The binder in this study covers a patch on the large ribosomal subunit protein uL30m from Ostreococcus, where the start of the chain lies beside a short strand, a loop and one face of a helix. The binder is an antibody Fv, and its sequence is varied a little at a time. All structures and outcomes here are computed predictions, and none has been tested in the lab.

The target, which may be one domain of the protein: MSHLLVTLRRGTAGKPKTILQTLSALGLRKTRDARIVPNDAGARGKLNQVKHLVSVETLEDAERRVEALAKKRALRTPIVSEH

The starting antibody: VH: DVQLQESGPSLVKPSQTLSLTCSVTGDSISSDYWSWIRKFPGNRLEYMGFVYDGGRTYYNPSLKSRISITRDTSKNQYYLDLNSVTTEDTATYYCANLNRGYWGQGTLVTVSA VL: DIVLTQSPATLSVTPGNSVSLSCRASQSIYTVLHWYQQKSHESPRLLIKYADQLASGIPSRFSGSGSGTDFTLSINSVETEDFGMYFCQQDYTSLVTFGGGTKLEIK

The predicted pose of the binder on its target:
Amino acid sequence: MSHLLVTLRRGTAGKPKTILQTLSALGLRKTRDARIVPNDAGARGKLNQVKHLVSVETLEDAERRVEALAKKRALRTPIVSEH
Amino acid sequence: DVQLQESGPSLVKPSQTLSLTCSVTGDSISSDYWSWIRKFPGNRLEYMGFVYDGGRTYYNPSLKSRISITRDTSKNQYYLDLNSVTTEDTATYYCANLNRGYWGQGTLVTVSA
Amino acid sequence: DIVLTQSPATLSVTPGNSVSLSCRASQSIYTVLHWYQQKSHESPRLLIKYADQLASGIPSRFSGSGSGTDFTLSINSVETEDFGMYFCQQDYTSLVTFGGGTKLEIK
């Protein structure tokens, strides 16, 4: 099945109630919340209403991005995160 | 309000083709994933496959040589054909739209000589 | 194939008590795990989508949690209409698979 990874990128303070209700229906409450949703017309309609606040990618593309990053890290000495 | 209804014969002889129809009301089958699932005696569920936009299909590899899923968007129906059945194909067959959680009521198909 | 292993196979509970049902996936499926209830002679009823999202019309006593490989369906204060079979289902891959089910029965 096709799925979308949706991430809330911007804060919700001062947004209209309709926007907050749409984000709640998507399961997104605070910045950096990420949810996987179906790639269907209903979900895309909700995402269109909040497109200025979220990033959207297919789950397949997200996996390819993560796999590509992991492959690059495996080819170098690991770097310990400073935080 | 979306409804799915399976129809077709309840008894099929071994080696024949099992053919079922799913009639959908309240939504168009022209988009999204429209699936067939079966439940064997003993409550084991098996996903059979889907038809998707443009009539594209996916089939469970265990059934790939025997299964065909098609649709007729003008009738808002989609179909299951399962060839060369055996008694092991006896099950309750469901049509479903899993993304929305819609299921038909199920139809029991018995494969018996 | 992604195997979903449900436990326990049967769970006996007195109405009013709370229960948790387990589903474990053979590989990470992120949160692409859904829960269904199926009563005798009925079709499956969607309860939870994507691990923790309550489906439309489902009472709030149902909740879900988990990600990766370990998932839980919780029923707070079980009611008599809740007895029946519960299945988990994943569609992270195109080959959708289902768990073997947990039977919830009256104690």

Heavy and light chain residues carry the prefixes H: and L:, and target residues have none. Numbering runs sequentially along each chain rather than following an antibody scheme. Each mutant is built on and compared with the parent, meaning the best design so far.

Problem: L:Tyr30, in CDR-L1, rests against Glu63 on the target helix. What does L:Tyr30Trp do?

Solution: Predicted binding is improved, and this mutant becomes the parent. The tryptophan reaches Ile36 on the strand as well as Leu59, Ala62, Glu63 and Val66 on the helix. Its larger ring probably buries more of this mostly nonpolar surface, outweighing a lost hydrogen bond between H:Tyr33 and the Ser2 backbone.

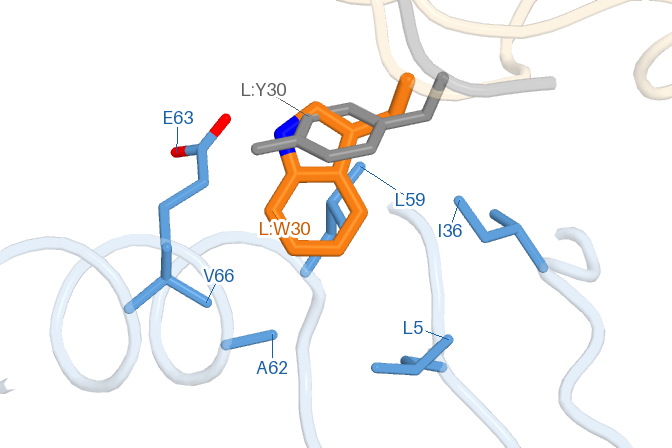
L:Tyr30Trp near Ile36, Leu59, Ala62, Glu63 and Val66, with the old side chain in gray, the new one in orange and target residues in blue. Dashes in these pictures mark polar contacts in a single prediction; the discussion ignores those that don't recur across predictions.

Problem: H:Tyr33, in CDR-H1, lies against Met1, and L:Trp30 spans strand and helix. How does H:Tyr33Ile + L:Trp30Val fare?

Solution: It ranks far worse, and the antibody can no longer be placed reliably on the target. Valine is greasy but probably too short to cover what tryptophan does, although the isoleucine may share the blame.

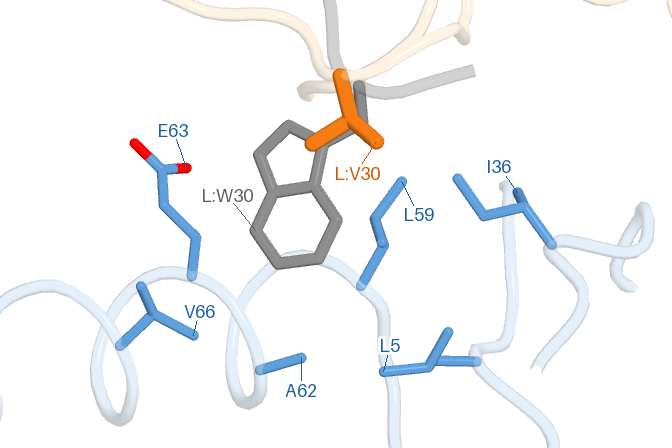
L:Trp30Val with Ile36, Leu59, Ala62, Glu63 and Val66.

Problem: H:Asp53, in CDR-H2, has no lasting contact with the target. What happens with H:Asp53Glu?

Solution: Predicted binding is essentially unchanged, so the parent stays. The glutamate keeps the charge and adds a methylene, but it finds no steady partner either.

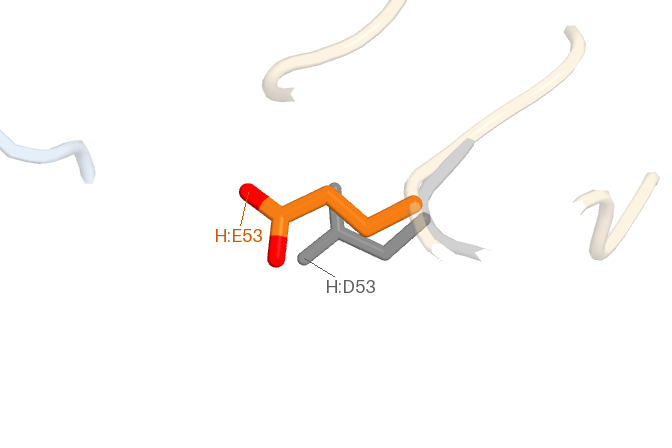
H:Asp53Glu, with no target residue near enough to draw.

Problem: In CDR-L3, L:Tyr92 leans on Leu59 and Glu63 and hydrogen bonds to the latter, while L:Ser94 grazes Met1. What comes of L:Tyr92Asp + L:Ser94Arg?

Solution: Predicted binding is sharply reduced, and no dependable complex emerges. Aspartate would give up the ring's packing and put a negative charge near Glu63. That is a plausible cause, though this pair alone cannot clear the arginine.

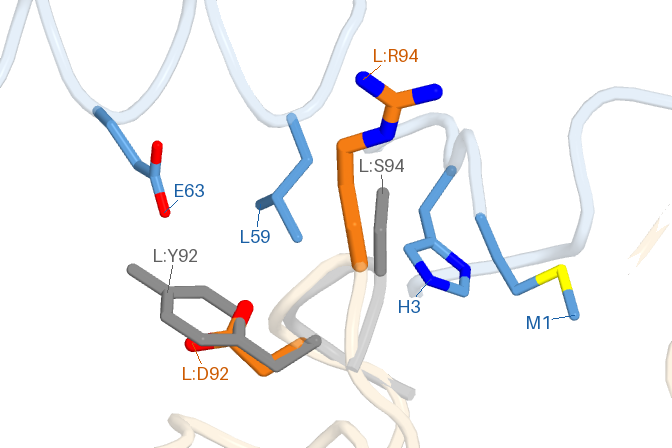
L:Tyr92Asp + L:Ser94Arg laid onto the parent's pose, with Met1, His3, Leu59 and Glu63.

Problem: H:Asp32, in CDR-H1, sits near the like charge of Asp40, and L:Thr31, in CDR-L1, brushes Ile36. Where does H:Asp32Glu + L:Thr31Ala rank?

Solution: It ranks about level with the parent and is set aside. Glutamate leaves the same charge beside Asp40, and alanine still brushes Ile36, so little changes at the interface.

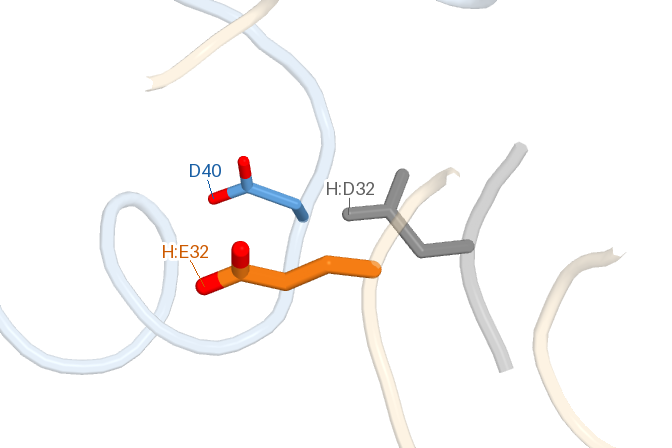
H:Asp32Glu beside Asp40.

Problem: L:Tyr50, in CDR-L2, hydrogen bonds to His3 and lies across His3, Ile36, Val37 and Pro38. L:Thr31 sits at the edge of Ile36. What is the effect of L:Thr31Asn + L:Tyr50Leu?

Solution: The mutant ranks far worse, with no trustworthy pose. Leucine has neither a flat ring to lay on the strand nor a hydroxyl to offer His3. That looks like the larger loss, but the asparagine is not tested separately.

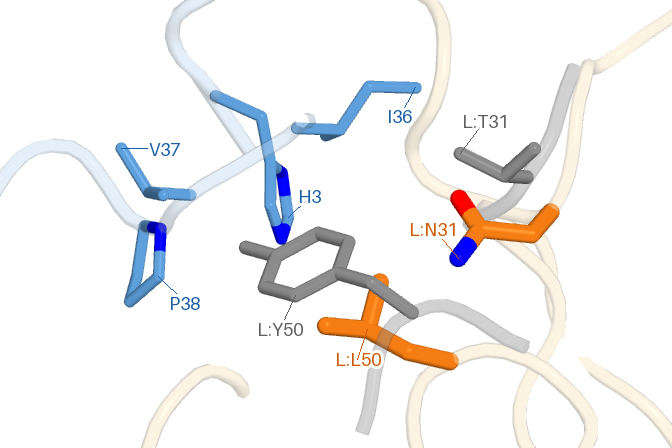
L:Tyr50Leu + L:Thr31Asn with His3, Ile36, Val37 and Pro38.

Problem: H:Phe50, in CDR-H2, packs against Met1, and L:Tyr92 meets Leu59 and Glu63. How does H:Phe50Tyr + L:Tyr92Lys compare?

Solution: Predicted binding is improved, and both replacements pass into the new parent. The lysine forms a salt bridge with Glu63, while H:Tyr50 touches Met1 only lightly. Pairing opposite charges is the likelier source of the gain and would fit the poor showing of aspartate at L:92, though neither replacement is isolated.

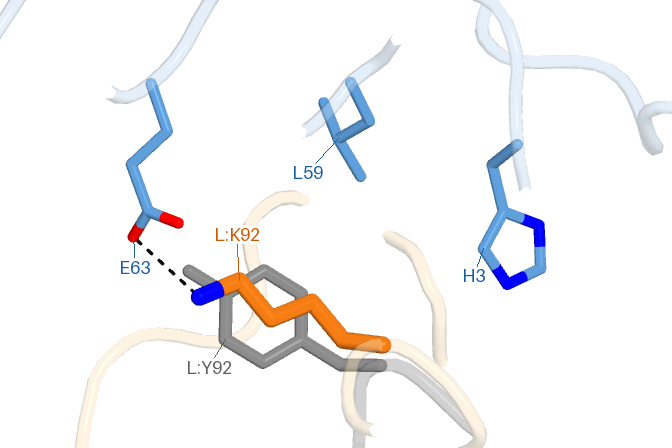
L:Tyr92Lys with His3, Leu59 and Glu63.

Problem: H:Asp53 has no steady partner, and L:Ser94 only skims Met1. What does H:Asp53Ser + L:Ser94Arg do?

Solution: The ranking hardly moves, and the parent is kept. The serine stays out of contact, the arginine merely skims Met1, and H:Asp32 is no longer close to Asp40. Since arginine is tolerated here, the earlier collapse more likely came from L:Tyr92Asp.

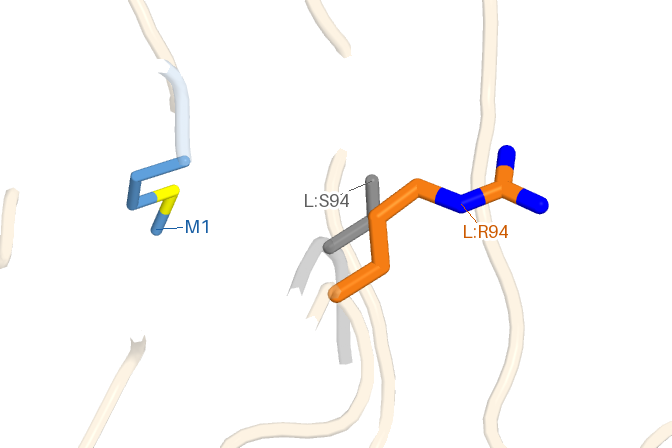
L:Ser94Arg next to Met1.

Problem: H:Tyr52, in CDR-H2, makes no regular contact, whereas L:Lys92 pairs with Glu63. What follows from H:Tyr52Phe + L:Lys92Gly?

Solution: Predicted binding is greatly reduced. The antibody shifts on the target, and neither new residue holds a contact. Glycine removes the salt bridge and may loosen CDR-L3, which seems more consequential than dropping a hydroxyl from H:Tyr52.

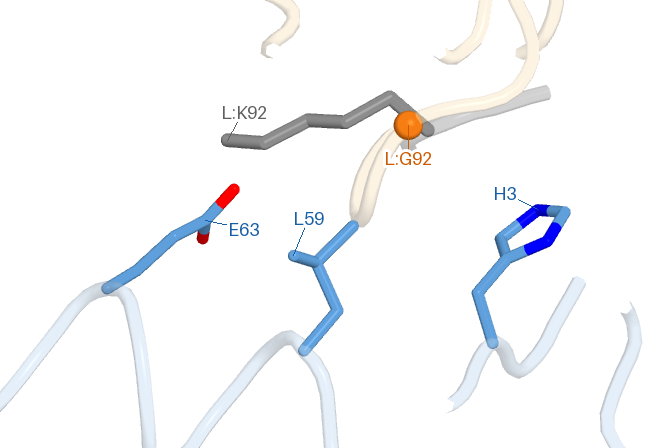
L:Lys92Gly with His3, Leu59 and Glu63.

Problem: L:Thr31 lightly touches Ile36, and L:Lys92 has its salt bridge to Glu63. How does L:Thr31Pro + L:Lys92Asp turn out?

Solution: This mutant ranks far worse, and its position on the target is uncertain. Reversing the charge would turn attraction to Glu63 into repulsion, in line with the other mutant carrying aspartate here. Proline could also distort CDR-L1 right beside L:Trp30.

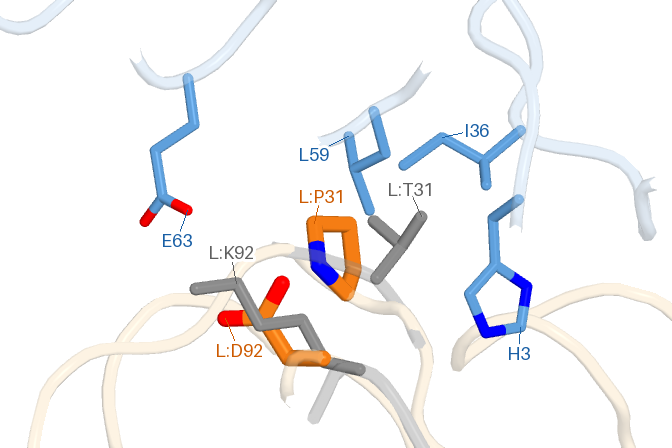
L:Lys92Asp + L:Thr31Pro laid onto the parent's pose, with His3, Ile36, Leu59 and Glu63.

Problem: H:Tyr33 packs against Met1, which L:Ser94 just reaches. What happens with H:Tyr33Glu + L:Ser94Arg?

Solution: Predicted binding is about the same, and neither replacement is kept. Both new side chains only graze Met1, H:Leu98 loses its packing there, and H:Asp32 is no longer near Asp40. The ring at H:33 appears dispensable, which points toward L:Trp30Val as the main trouble in the mutant that carried H:Tyr33Ile.

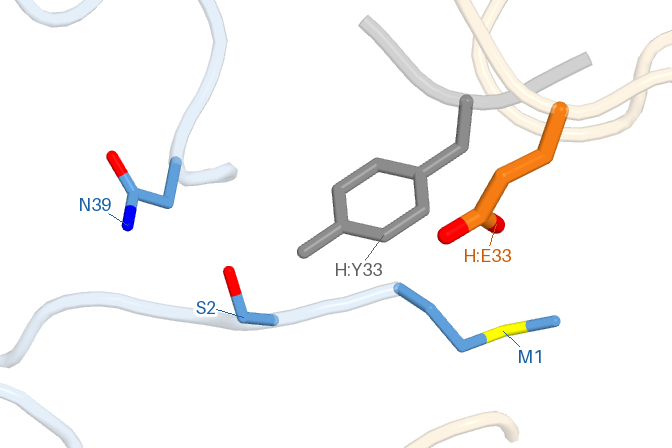
H:Tyr33Glu with Met1, Ser2 and Asn39.

Problem: H:Arg100, in CDR-H3, has no consistent target contact. What is the result of H:Arg100Lys?

Solution: It ranks alongside the parent, which stays in place. Lysine preserves the positive charge and likewise engages nothing steadily.

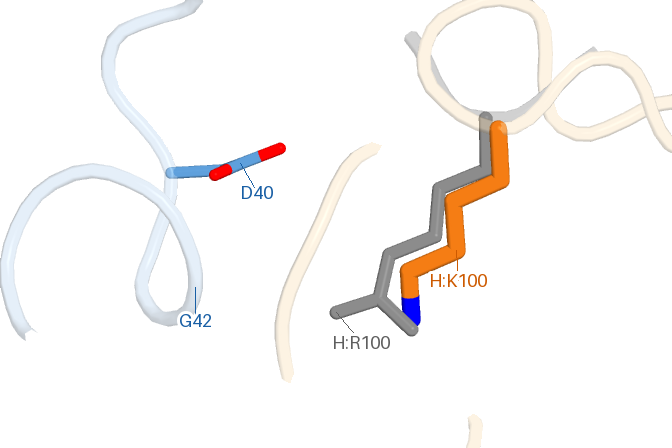
H:Arg100Lys with Asp40 and Gly42.

Problem: H:Ser35, in CDR-H1, and L:Val96, in CDR-L3, both lie at the fringe of Met1. What does H:Ser35Gly + L:Val96Ala do?

Solution: Predicted binding is effectively unchanged, and the parent remains. Glycine loses touch with the target, while alanine keeps a faint contact with Met1. These side chains apparently contribute little, so trimming them costs little.

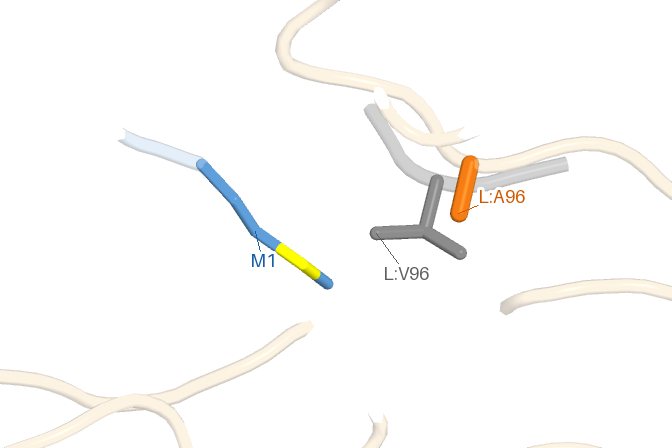
L:Val96Ala beside Met1.

Problem: H:Tyr33 sits on Met1, and L:Tyr50 covers His3 and the strand from Ile36 to Pro38. How does H:Tyr33Phe + L:Tyr50His fare?

Solution: It ranks far worse. Phenylalanine still packs on Met1, but histidine only skims His3, Ile36 and Pro38, and the hydrogen bond from this position is gone. Elsewhere, Arg44 gains a hydrogen bond from H:Tyr52 and a salt bridge with H:Asp53, and L:Asp91 packs against His3. These evidently fail to compensate, probably because the smaller ring cannot do the tyrosine's job.

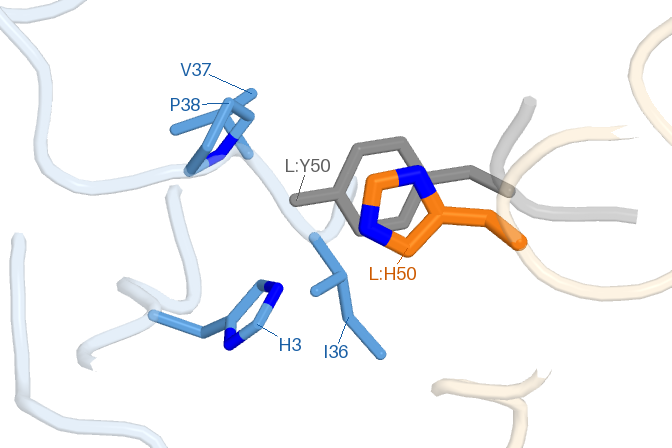
L:Tyr50His with His3, Ile36, Val37 and Pro38.

Problem: In the parent, H:Asp53 still lacks a steady partner and L:Ser94 grazes Met1. What comes of H:Asp53Glu + L:Ser94Asp?

Solution: Predicted binding is improved, and the pair is carried forward. H:Glu53 forms a salt bridge with Arg44, and L:Asp94 hydrogen bonds to the backbone of Met1. L:Asp91 and L:Thr93 also gain hydrogen bonds from their own backbones to that of Met1. An acid may suit the free amino end of the target chain, drawing CDR-L3 in around it. H:Asp53Glu alone made no difference in an earlier parent, which hints that the aspartate matters more.

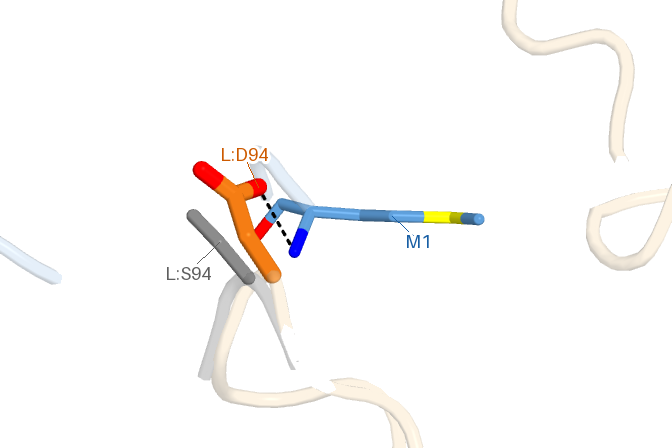
L:Ser94Asp next to Met1.

Problem: H:Ser35 is in slight contact with Met1, and H:Glu53 pairs with Arg44. Where does H:Ser35Val + H:Glu53Gln rank?

Solution: It comes out about even, so the parent is retained. Valine just reaches Met1, glutamine holds no contact, and H:Leu98 no longer packs on Met1. Losing the Arg44 salt bridge at no clear cost suggests that it is a minor contributor, unless the valine offsets the loss.

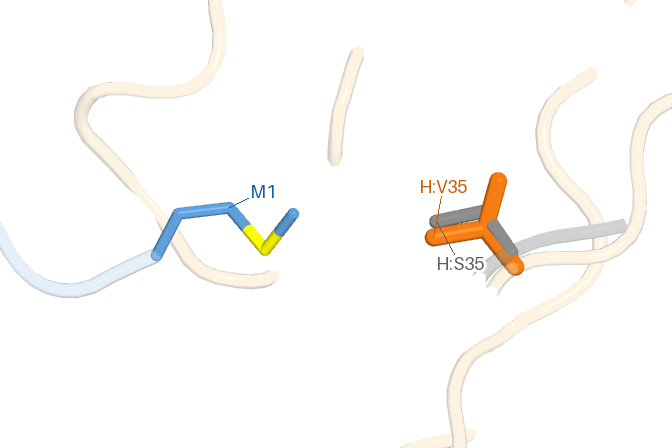
H:Ser35Val beside Met1.

Problem: H:Tyr52 now brushes Asn39 and Arg44, while L:Tyr50 keeps its hydrogen bond to His3 and its packing along the strand. What is the effect of H:Tyr52Leu + L:Tyr50Ser?

Solution: Predicted binding is reduced. The leucine makes no steady contact, the serine barely reaches Ile36, and L:Asp91 loses its backbone hydrogen bond to His3. Serine has a hydroxyl but probably lacks the reach and surface to stand in for tyrosine, though the change at H:52 may contribute too.

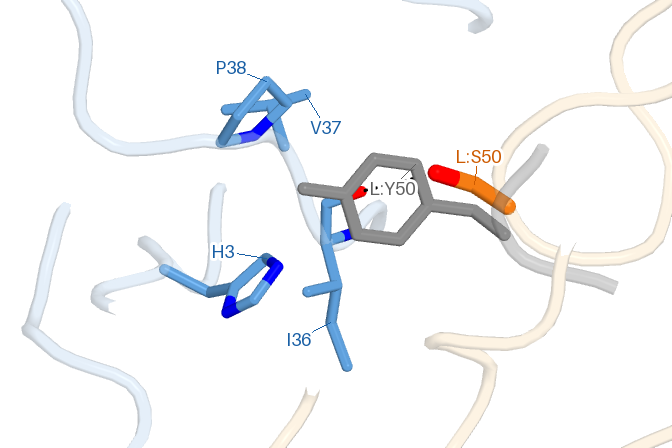
L:Tyr50Ser with His3, Ile36, Val37 and Pro38.

The best design overall carries H:Phe50Tyr + H:Asp53Glu + L:Tyr30Trp + L:Tyr92Lys + L:Ser94Asp. It ranks far better than the starting antibody, and its predicted interface is moderately confident.

Its sequence: VH: DVQLQESGPSLVKPSQTLSLTCSVTGDSISSDYWSWIRKFPGNRLEYMGYVYEGGRTYYNPSLKSRISITRDTSKNQYYLDLNSVTTEDTATYYCANLNRGYWGQGTLVTVSA VL: DIVLTQSPATLSVTPGNSVSLSCRASQSIWTVLHWYQQKSHESPRLLIKYADQLASGIPSRFSGSGSGTDFTLSINSVETEDFGMYFCQQDKTDLVTFGGGTKLEIK

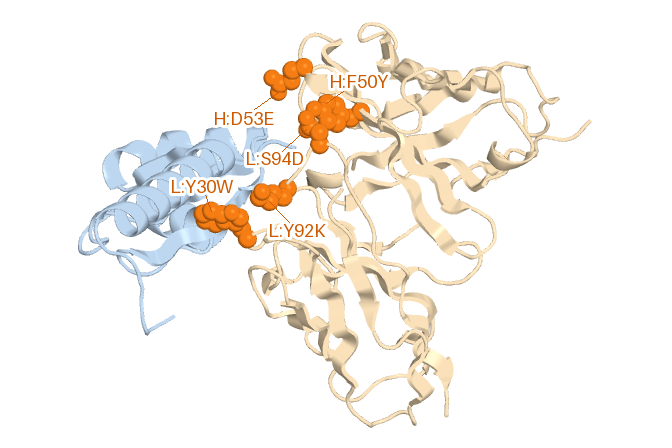
The whole final complex, with the target in pale blue, the binder in pale orange and the side chains that differ from the start as orange spheres.

For this target, the predictions favor an interface carried mainly by the light chain. L:30 wants a large aromatic side chain to cover Ile36 and the helix face from Leu59 to Val66, and tryptophan there is the only gain traced to a single replacement. L:50 favors tyrosine, with its ring along the strand and a hydrogen bond to His3. Every mutant that replaces it ranks worse, although each carries a second change. L:92 does best with a lysine facing Glu63, and tyrosine also serves. At L:94, the favored design has an aspartate, helping CDR-L3 hold the backbone of Met1.

The heavy chain appears more forgiving. In the final model, H:Tyr33, H:Tyr50 and H:Leu98 surround Met1, and H:Asn99 rests on Pro38. The salt bridge from H:Glu53 to Arg44 seems optional, while one from L:Asp52 to Arg35 is untested. Changes at H:35, H:100 and L:96 make little difference.

The predictions argue against a small side chain at L:30, against leucine, histidine or serine at L:50, and against glycine or an acid at L:92, next to Glu63.